# Fitting a minibinder to a transposase helix

A helix that mixes leucines with lysines and glutamates poses an awkward chemical problem: a partner has to cover the greasy patches while leaving the charges paired or in water. The site here was such a helix, together with the tail that follows it, in a transposase from Bacteroidota. The partner was a 69-residue minibinder with two helices. All structures and effects on binding described here came from computer models, and none was tested by experiment.

Target sequence: MKYKKWSLQEKLEILSCSEELGIVETCRKYSVSTGTFYSWKKKHDTQGEAGLKVTYDTRSKELKHAEEENRILRKLLSNKEIELEIQRELLKKKFGTSDPRKI

Starting binder: SNPEDRRIMLSATRAFDSTMDFLMNLRMSTDDPDVKSEIDRAMQSTFSGFNSFAINFLKAALAEDEANQ

The predicted pose of the binder on its target:
Amino acid sequence: MKYKKWSLQEKLEILSCSEELGIVETCRKYSVSTGTFYSWKKKHDTQGEAGLKVTYDTRSKELKHAEEENRILRKLLSNKEIELEIQRELLKKKFGTSDPRKI
Amino acid sequence: SNPEDRRIMLSATRAFDSTMDFLMNLRMSTDDPDVKSEIDRAMQSTFSGFNSFAINFLKAALAEDEANQ
């Protein structure tokens, strides 16, 4: 069987079963690869039941989203560091110290 | 340096420090993580506003210093 689409309820049943029988026996019982099982468990642990809904290319989409967020956050952090450095340079130029409490 | 410029910048720094102290005390008064998150946003906004003021004020003050030389 190469193209089995698992419903939300089937995925939840399989995850619940693994708590009783363990991962290996559960995967054998339901004919699910351990890779597929761990994918479902990760989605459920991070996104709850919504993460187990069937979507196209969900894993690649999630990765692209996380990469874009990381890029944006790094830019925002870098901008704040630049602003602090500009402030420190201007303080030093105006008052001889980069610490605004020591002017 | 201009004594008034020093006084204004010190006053702004003291106001910033007091506001951050207030927000930190407010943050300690709650166990609700959503309220703590909103206070953290207020602290970040206060920090950014102070930096923007300081940069613009110092640029203007330095430009005035050069114009008077």

The binder's first helix lay against the target's tail, and its second ran along the target's helix. Each design was compared with the parent sequence, meaning the best one found up to that point. All substitutions were in the binder.

Design 1. M24F and M28R replaced two first-helix methionines, neither in steady contact with the target. The pair was predicted to diminish binding. The model could not place the binder reliably, so the contacts offered no explanation.

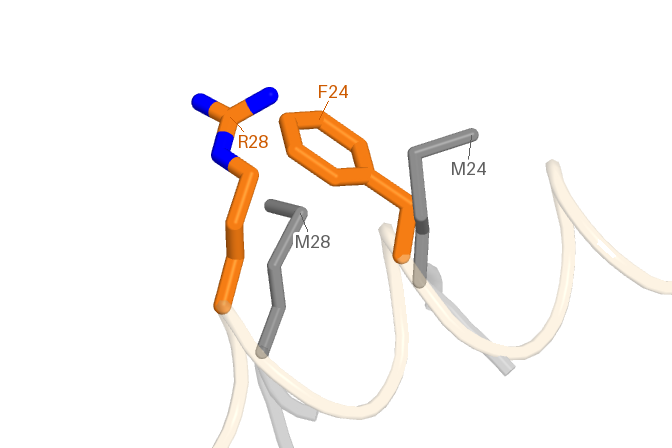
M24F and M28R overlaid on the parent's pose, with old side chains gray and new ones orange; target residues, blue in these close-ups, are too distant to appear. Dashes in these pictures mark polar contacts in a single prediction; the text follows the consensus of the predictions, so the two can differ.

Design 2. M24F was combined with F50Y and N51L. Binder Phe50 had grazed target Gln87, and Asn51 had hydrogen-bonded to it. This combination was predicted to boost binding and became the parent sequence. Tyr50 now made a hydrogen bond to Gln87, Leu51 rested against target Leu84, and Phe24 still lacked a steady partner. The design may have gained by adding nonpolar contact while keeping Gln87 satisfied, though no single substitution could be credited.

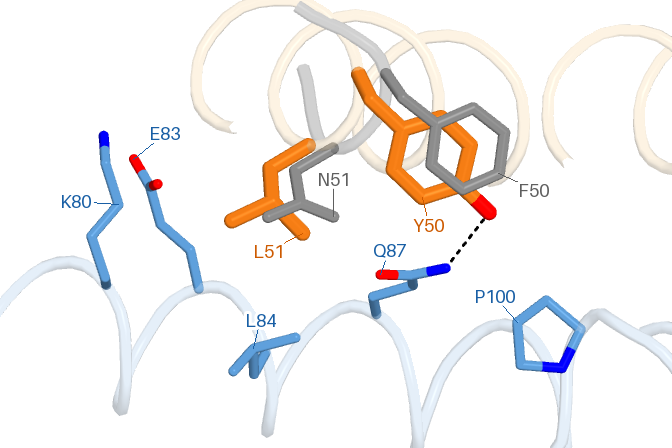
N51L and F50Y with target Lys80, Glu83, Leu84, Gln87 and Pro100.

Design 3. R6L, F16K and I55L came together. Binder Arg6 had lain against target Phe95 and Ile103, Phe16 had brushed Arg101, and Ile55 had contacted Glu83, Ile86 and Gln87. Predicted binding diminished sharply. With no dependable pose, this design could not show which change was responsible.

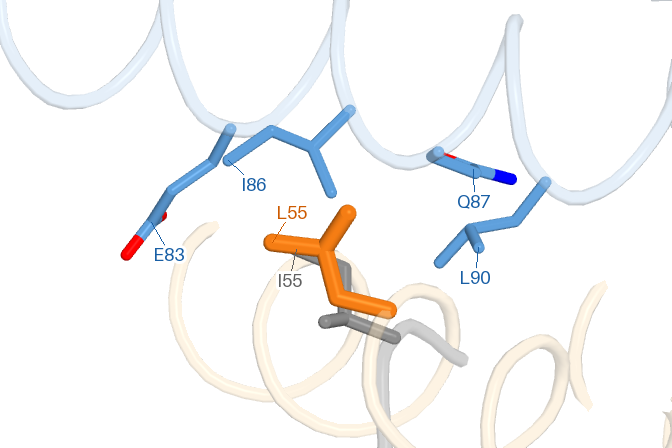
I55L overlaid on the parent's pose, beside target Glu83, Ile86, Gln87 and Leu90.

Design 4. M28R was made alone, at a methionine that still had no lasting target contact. It was predicted to diminish binding greatly, and the binder's placement became uncertain. No lost Met28 contact could account for this.

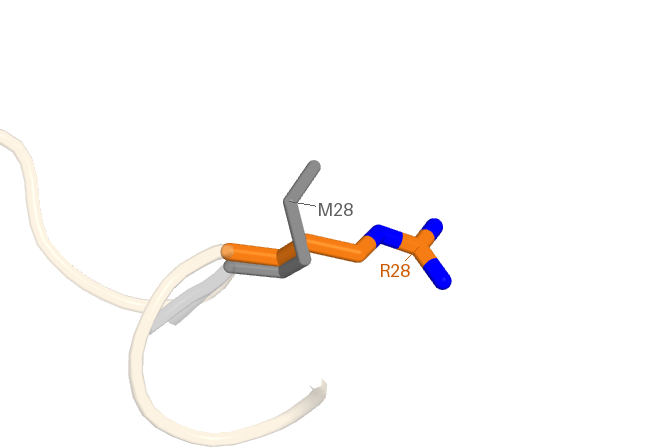
M28R overlaid on the parent's pose, with no target residue near enough to draw.

Design 5. A54S added a hydroxyl to a second-helix alanine that sat against target Gln87. The model predicted a boost in binding, and the substitution was carried forward. Ser54 hydrogen-bonded to Gln87, plausibly because serine can reach an amide while adding little bulk. Farther away, binder Phe24 settled against target His65 and Glu69, and Arg27 formed a salt bridge with Glu68, suggesting that the whole binder had seated differently.

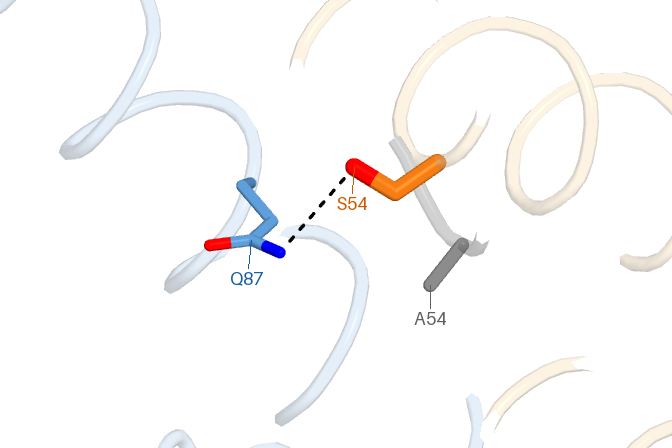
A54S beside target Gln87.

Design 6. R6L was paired with A61Q, altering the binder arginine on target Phe95 and Ile103 and an alanine at the fringe of Lys94. Together they were predicted to diminish binding severely. No clear pose emerged. Sharing R6L with design 3 made it a suspect, without clearing A61Q.

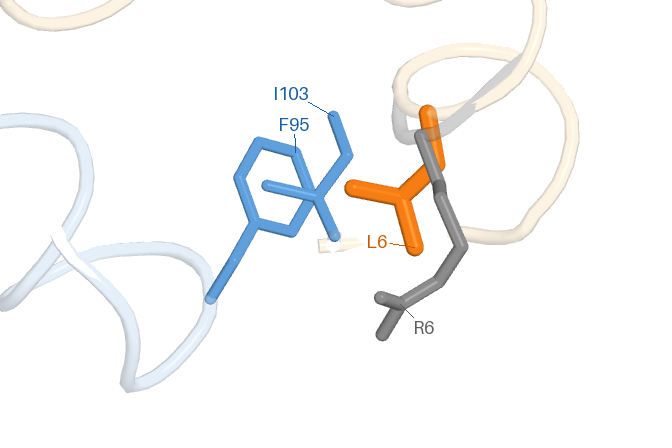
R6L overlaid on the parent's pose, near target Phe95 and Ile103.

Design 7. F47Y, S54L and K59Y all fell in the second helix. Phe47 had nestled against target Leu76, Leu77 and Lys80, Ser54 had bonded to Gln87, and Lys59 had leaned on Leu90. A large drop in binding was predicted, with no reliable pose. Leucine cannot make serine's side-chain hydrogen bond, but either tyrosine could also have been costly.

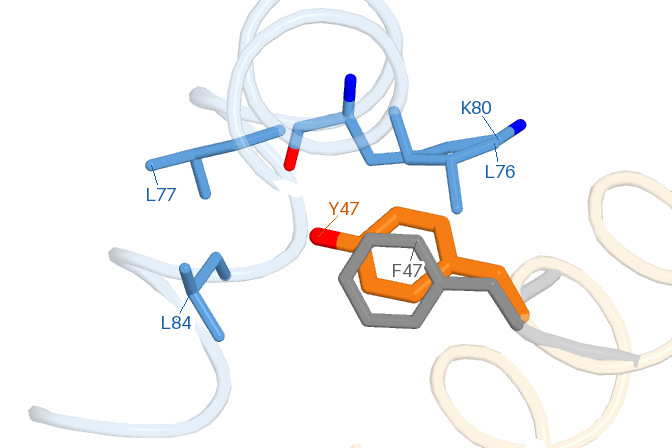
F47Y overlaid on the parent's pose, with target Leu76, Leu77, Lys80 and Leu84.

Design 8. L58R replaced a binder leucine surrounded by target Leu90, Leu91, Lys94 and Phe95. This one substitution was predicted to diminish binding drastically, and the model found no convincing arrangement. Arginine probably suited the spot poorly because it brought a positive charge into a greasy patch beside a lysine.

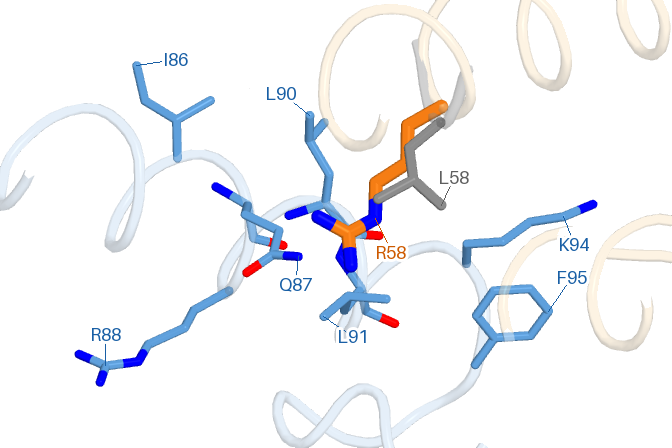
L58R overlaid on the parent's pose, among target Ile86, Gln87, Arg88, Leu90, Leu91, Lys94 and Phe95.

Design 9. D5V, F47I and L51Y changed three contacts. Binder Asp5 had formed a salt bridge with target Lys94, Phe47 had covered Leu76, Leu77 and Lys80, and Leu51 had touched Lys80, Glu83, Leu84 and Gln87. The trio was predicted to diminish binding steeply and left the pose unresolved. The lost charge pair, the reshaped packing or both could have been responsible.

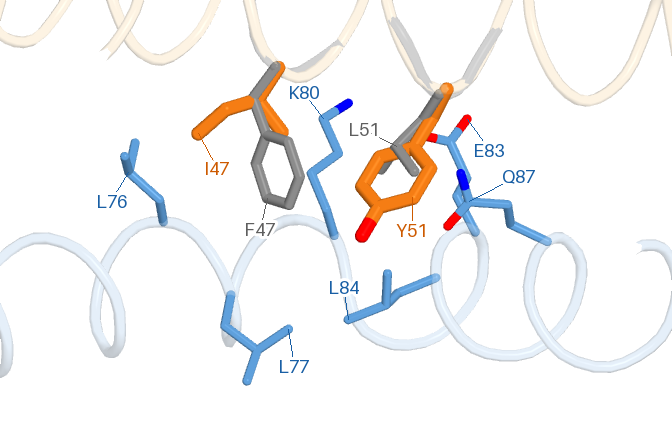
L51Y and F47I overlaid on the parent's pose, with target Leu76, Leu77, Lys80, Glu83, Leu84 and Gln87.

Design 10. R6L was tried by itself, replacing the arginine that lay on target Phe95 and Ile103. Predicted binding diminished heavily, and no trustworthy pose remained. This substitution could therefore have been enough to account for designs 3 and 6. Although both neighbors were nonpolar, leucine may have lacked the reach or the charge that made arginine fit.

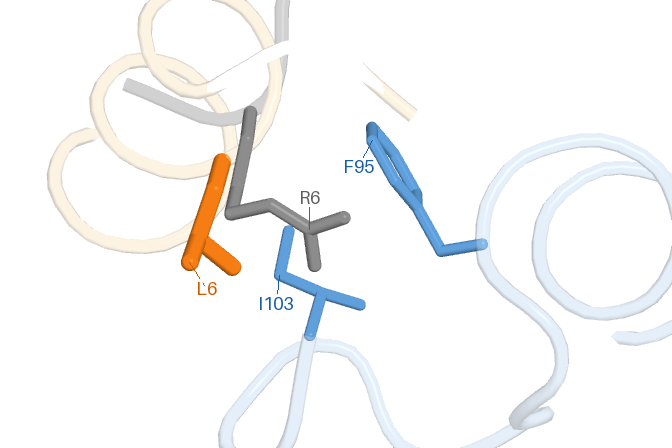
R6L alone, overlaid on the parent's pose beside target Phe95 and Ile103.

Design 11. D17E lengthened the binder acid that paired with target Arg101. Binding was predicted to stay about the same, so the parent sequence was kept. Glu17 preserved the salt bridge and also rested against Arg101, while binder Thr13 lost its contact with that arginine. Either acid apparently served.

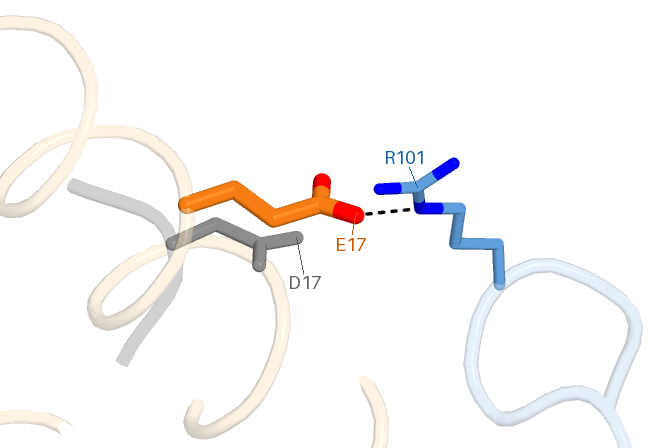
D17E beside target Arg101.

Design 12. N2D put a negative charge in the binder's opening loop, where Asn2 had only skimmed target Lys94. Predicted binding was essentially unchanged, and the substitution was not retained. Asp2 formed a salt bridge with Lys94, but binder Arg27 lost its bridge to Glu68 and Met28 left His65. Those losses may have offset the gain, or Lys94, already paired with binder Asp5 and Asp65, had little use for another acid.

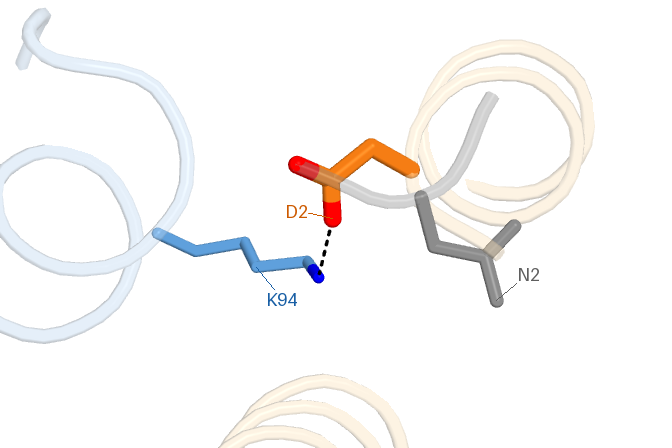
N2D beside target Lys94.

Design 13. Y50H and D65E altered the binder's hydrogen bond to target Gln87 and one of its salt bridges to Lys94. The pair was predicted to diminish binding. Glu65 kept the bridge and added packing against Lys94, whereas His50 hardly reached Gln87. Binder Gln44 also lost target Leu76, and Leu58 lost Phe95. The missing hydrogen bond seemed a likely cause, though neither change was tested alone.

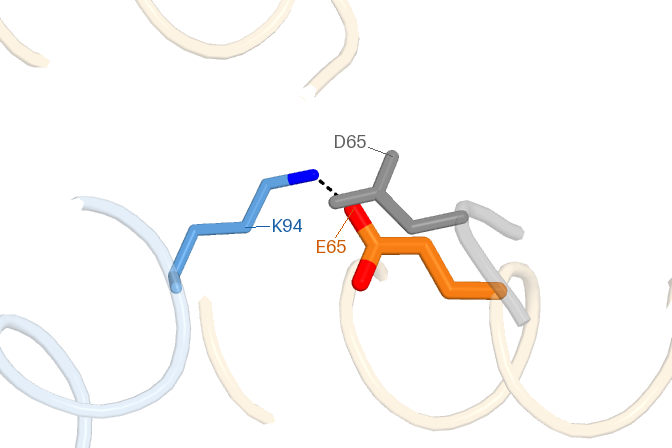
D65E beside target Lys94.

Design 14. L51Q and I55A changed neighbors on the second helix. Leu51 had contacted target Lys80, Glu83, Leu84 and Gln87, while Ile55 had contacted Glu83, Ile86, Gln87 and Leu90. The prediction was greatly diminished binding, without a settled pose. Making one side chain polar and shortening the other probably stripped nonpolar surface from the middle of the interface.

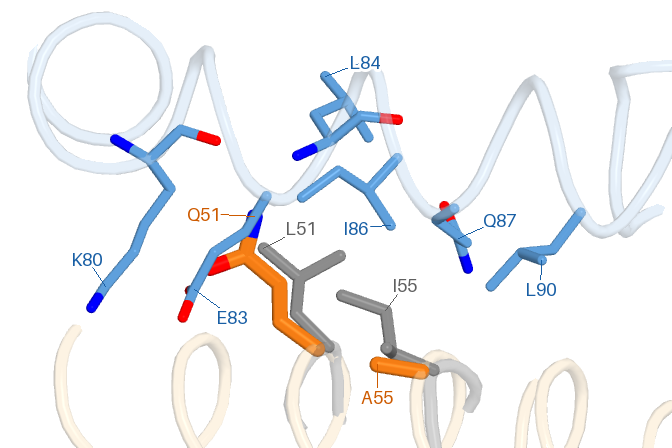
L51Q and I55A overlaid on the parent's pose, with target Lys80, Glu83, Leu84, Ile86, Gln87 and Leu90.

Design 15. R6E reversed the charge of the binder residue on target Phe95 and Ile103. It was predicted to diminish binding strongly, and the binder could not be placed with confidence. Both leucine and glutamate are shorter than arginine and lack its positive charge, which can interact favorably with an aromatic ring, so either property might have mattered.

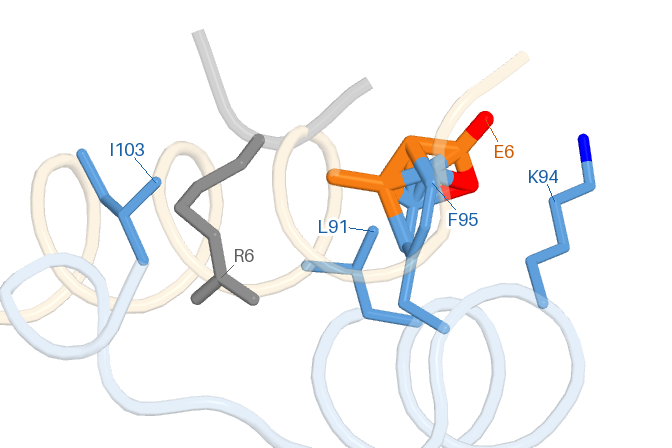
R6E with target Leu91, Lys94, Phe95 and Ile103.

Design 16. S1G, F47Y and S54E were combined. Binder Ser1 had glanced off target Lys94 and Phe95, Phe47 had sat on Leu76, Leu77 and Lys80, and Ser54 had bonded to Gln87. Modeled binding diminished dramatically, leaving no credible pose. As in design 7, a hydroxyl at position 47 came with a larger residue at 54, so their effects could not be separated.

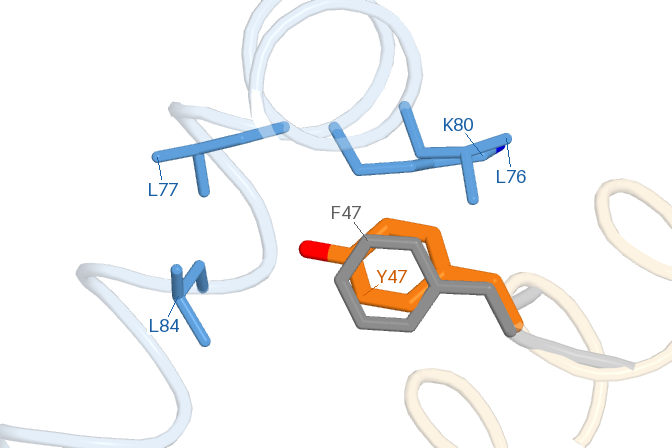
F47Y overlaid on the parent's pose, near target Leu76, Leu77, Lys80 and Leu84.

Design 17. M28R was joined by M43L. In this parent, Met28 touched target His65 and Glu68, and Met43 touched Ile72 and Leu76. The pair was predicted to boost binding and became the new parent sequence. Arg28 lay against His65 and formed a salt bridge with Glu69, Leu43 made only faint contact, and binder Phe24 traded His65 for Leu73. Unlike in designs 1 and 4, position 28 already met the target, which may have given arginine an acid within reach. M43L could also have contributed.

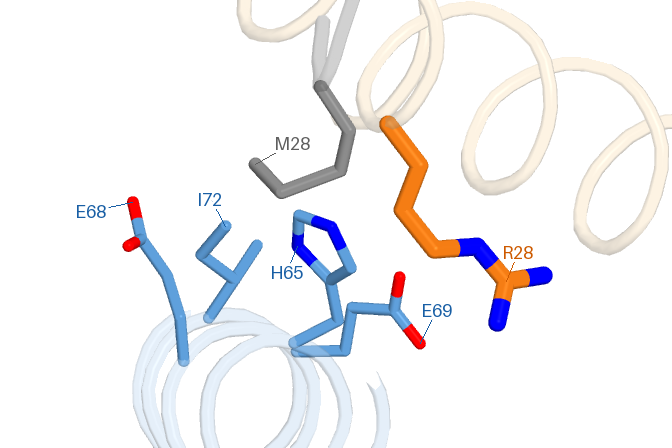
M28R with target His65, Glu68, Glu69 and Ile72.

Design 18. L43M and F47V changed a binder leucine that grazed target Ile72 and Leu76 and the phenylalanine spanning Leu76, Leu77, Lys80 and Leu84. This design was predicted to diminish binding. Met43 regained a firm contact with Leu76, but Val47 scarcely reached Leu77 and Lys80, and binder Leu58 lost Phe95. Valine was probably too small to replace the ring, although the effect of restoring methionine was not isolated.

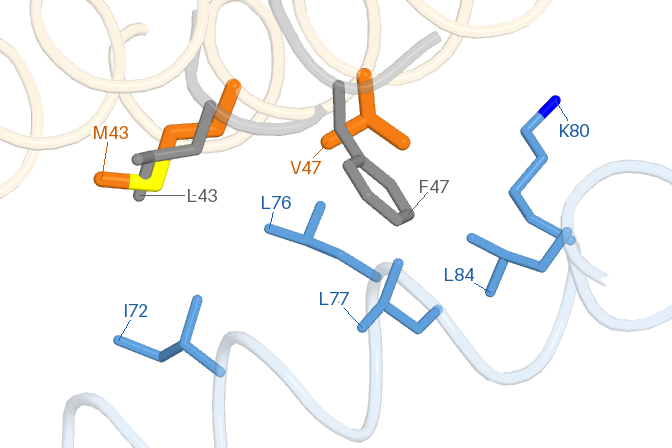
F47V and L43M with target Ile72, Leu76, Leu77, Lys80 and Leu84.

The best overall was design 17, which carried M24F, M28R, M43L, F50Y, N51L and A54S. It had a confidently modeled interface and was predicted to bind far better than the starting binder.

Final binder: SNPEDRRIMLSATRAFDSTMDFLFNLRRSTDDPDVKSEIDRALQSTFSGYLSFSINFLKAALAEDEANQ

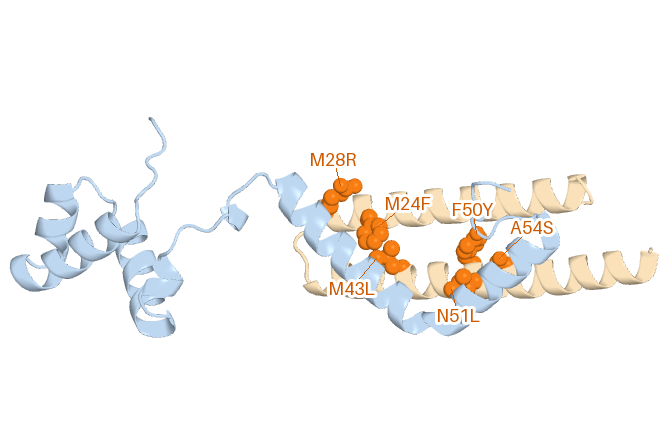
The final complex, with the target pale blue, the binder pale orange and side chains that differ from the start as orange spheres.

Against this target, the predictions favored a nonpolar strip of binder Phe47, Leu51, Ile55, Leu58 and Leu62, covering the helix from target Leu76 to Phe95. Beside it, they favored hydroxyls from binder Tyr50 and Ser54 for target Gln87. At one end, binder Arg6, Met9 and Leu10 lay against the Phe95 and Ile103 patch, with an acid at position 17 for target Arg101 and acids at 5 and 65 for Lys94. At the other, binder Phe24 covered target Ile72 and Leu73, while Arg27 and Arg28 met Glu68 and Glu69, though Arg28 appeared in an improved design only alongside Ser54 and Leu43.

The clearest things to avoid, by these predictions, were leucine or glutamate in place of Arg6 and arginine in place of Leu58. Replacing Phe47, enlarging Ser54 and thinning the nonpolar surface at 51 and 55 were also disfavored, but were only tested in combinations. A longer acid at 17 or an extra one near target Lys94 brought no predicted gain.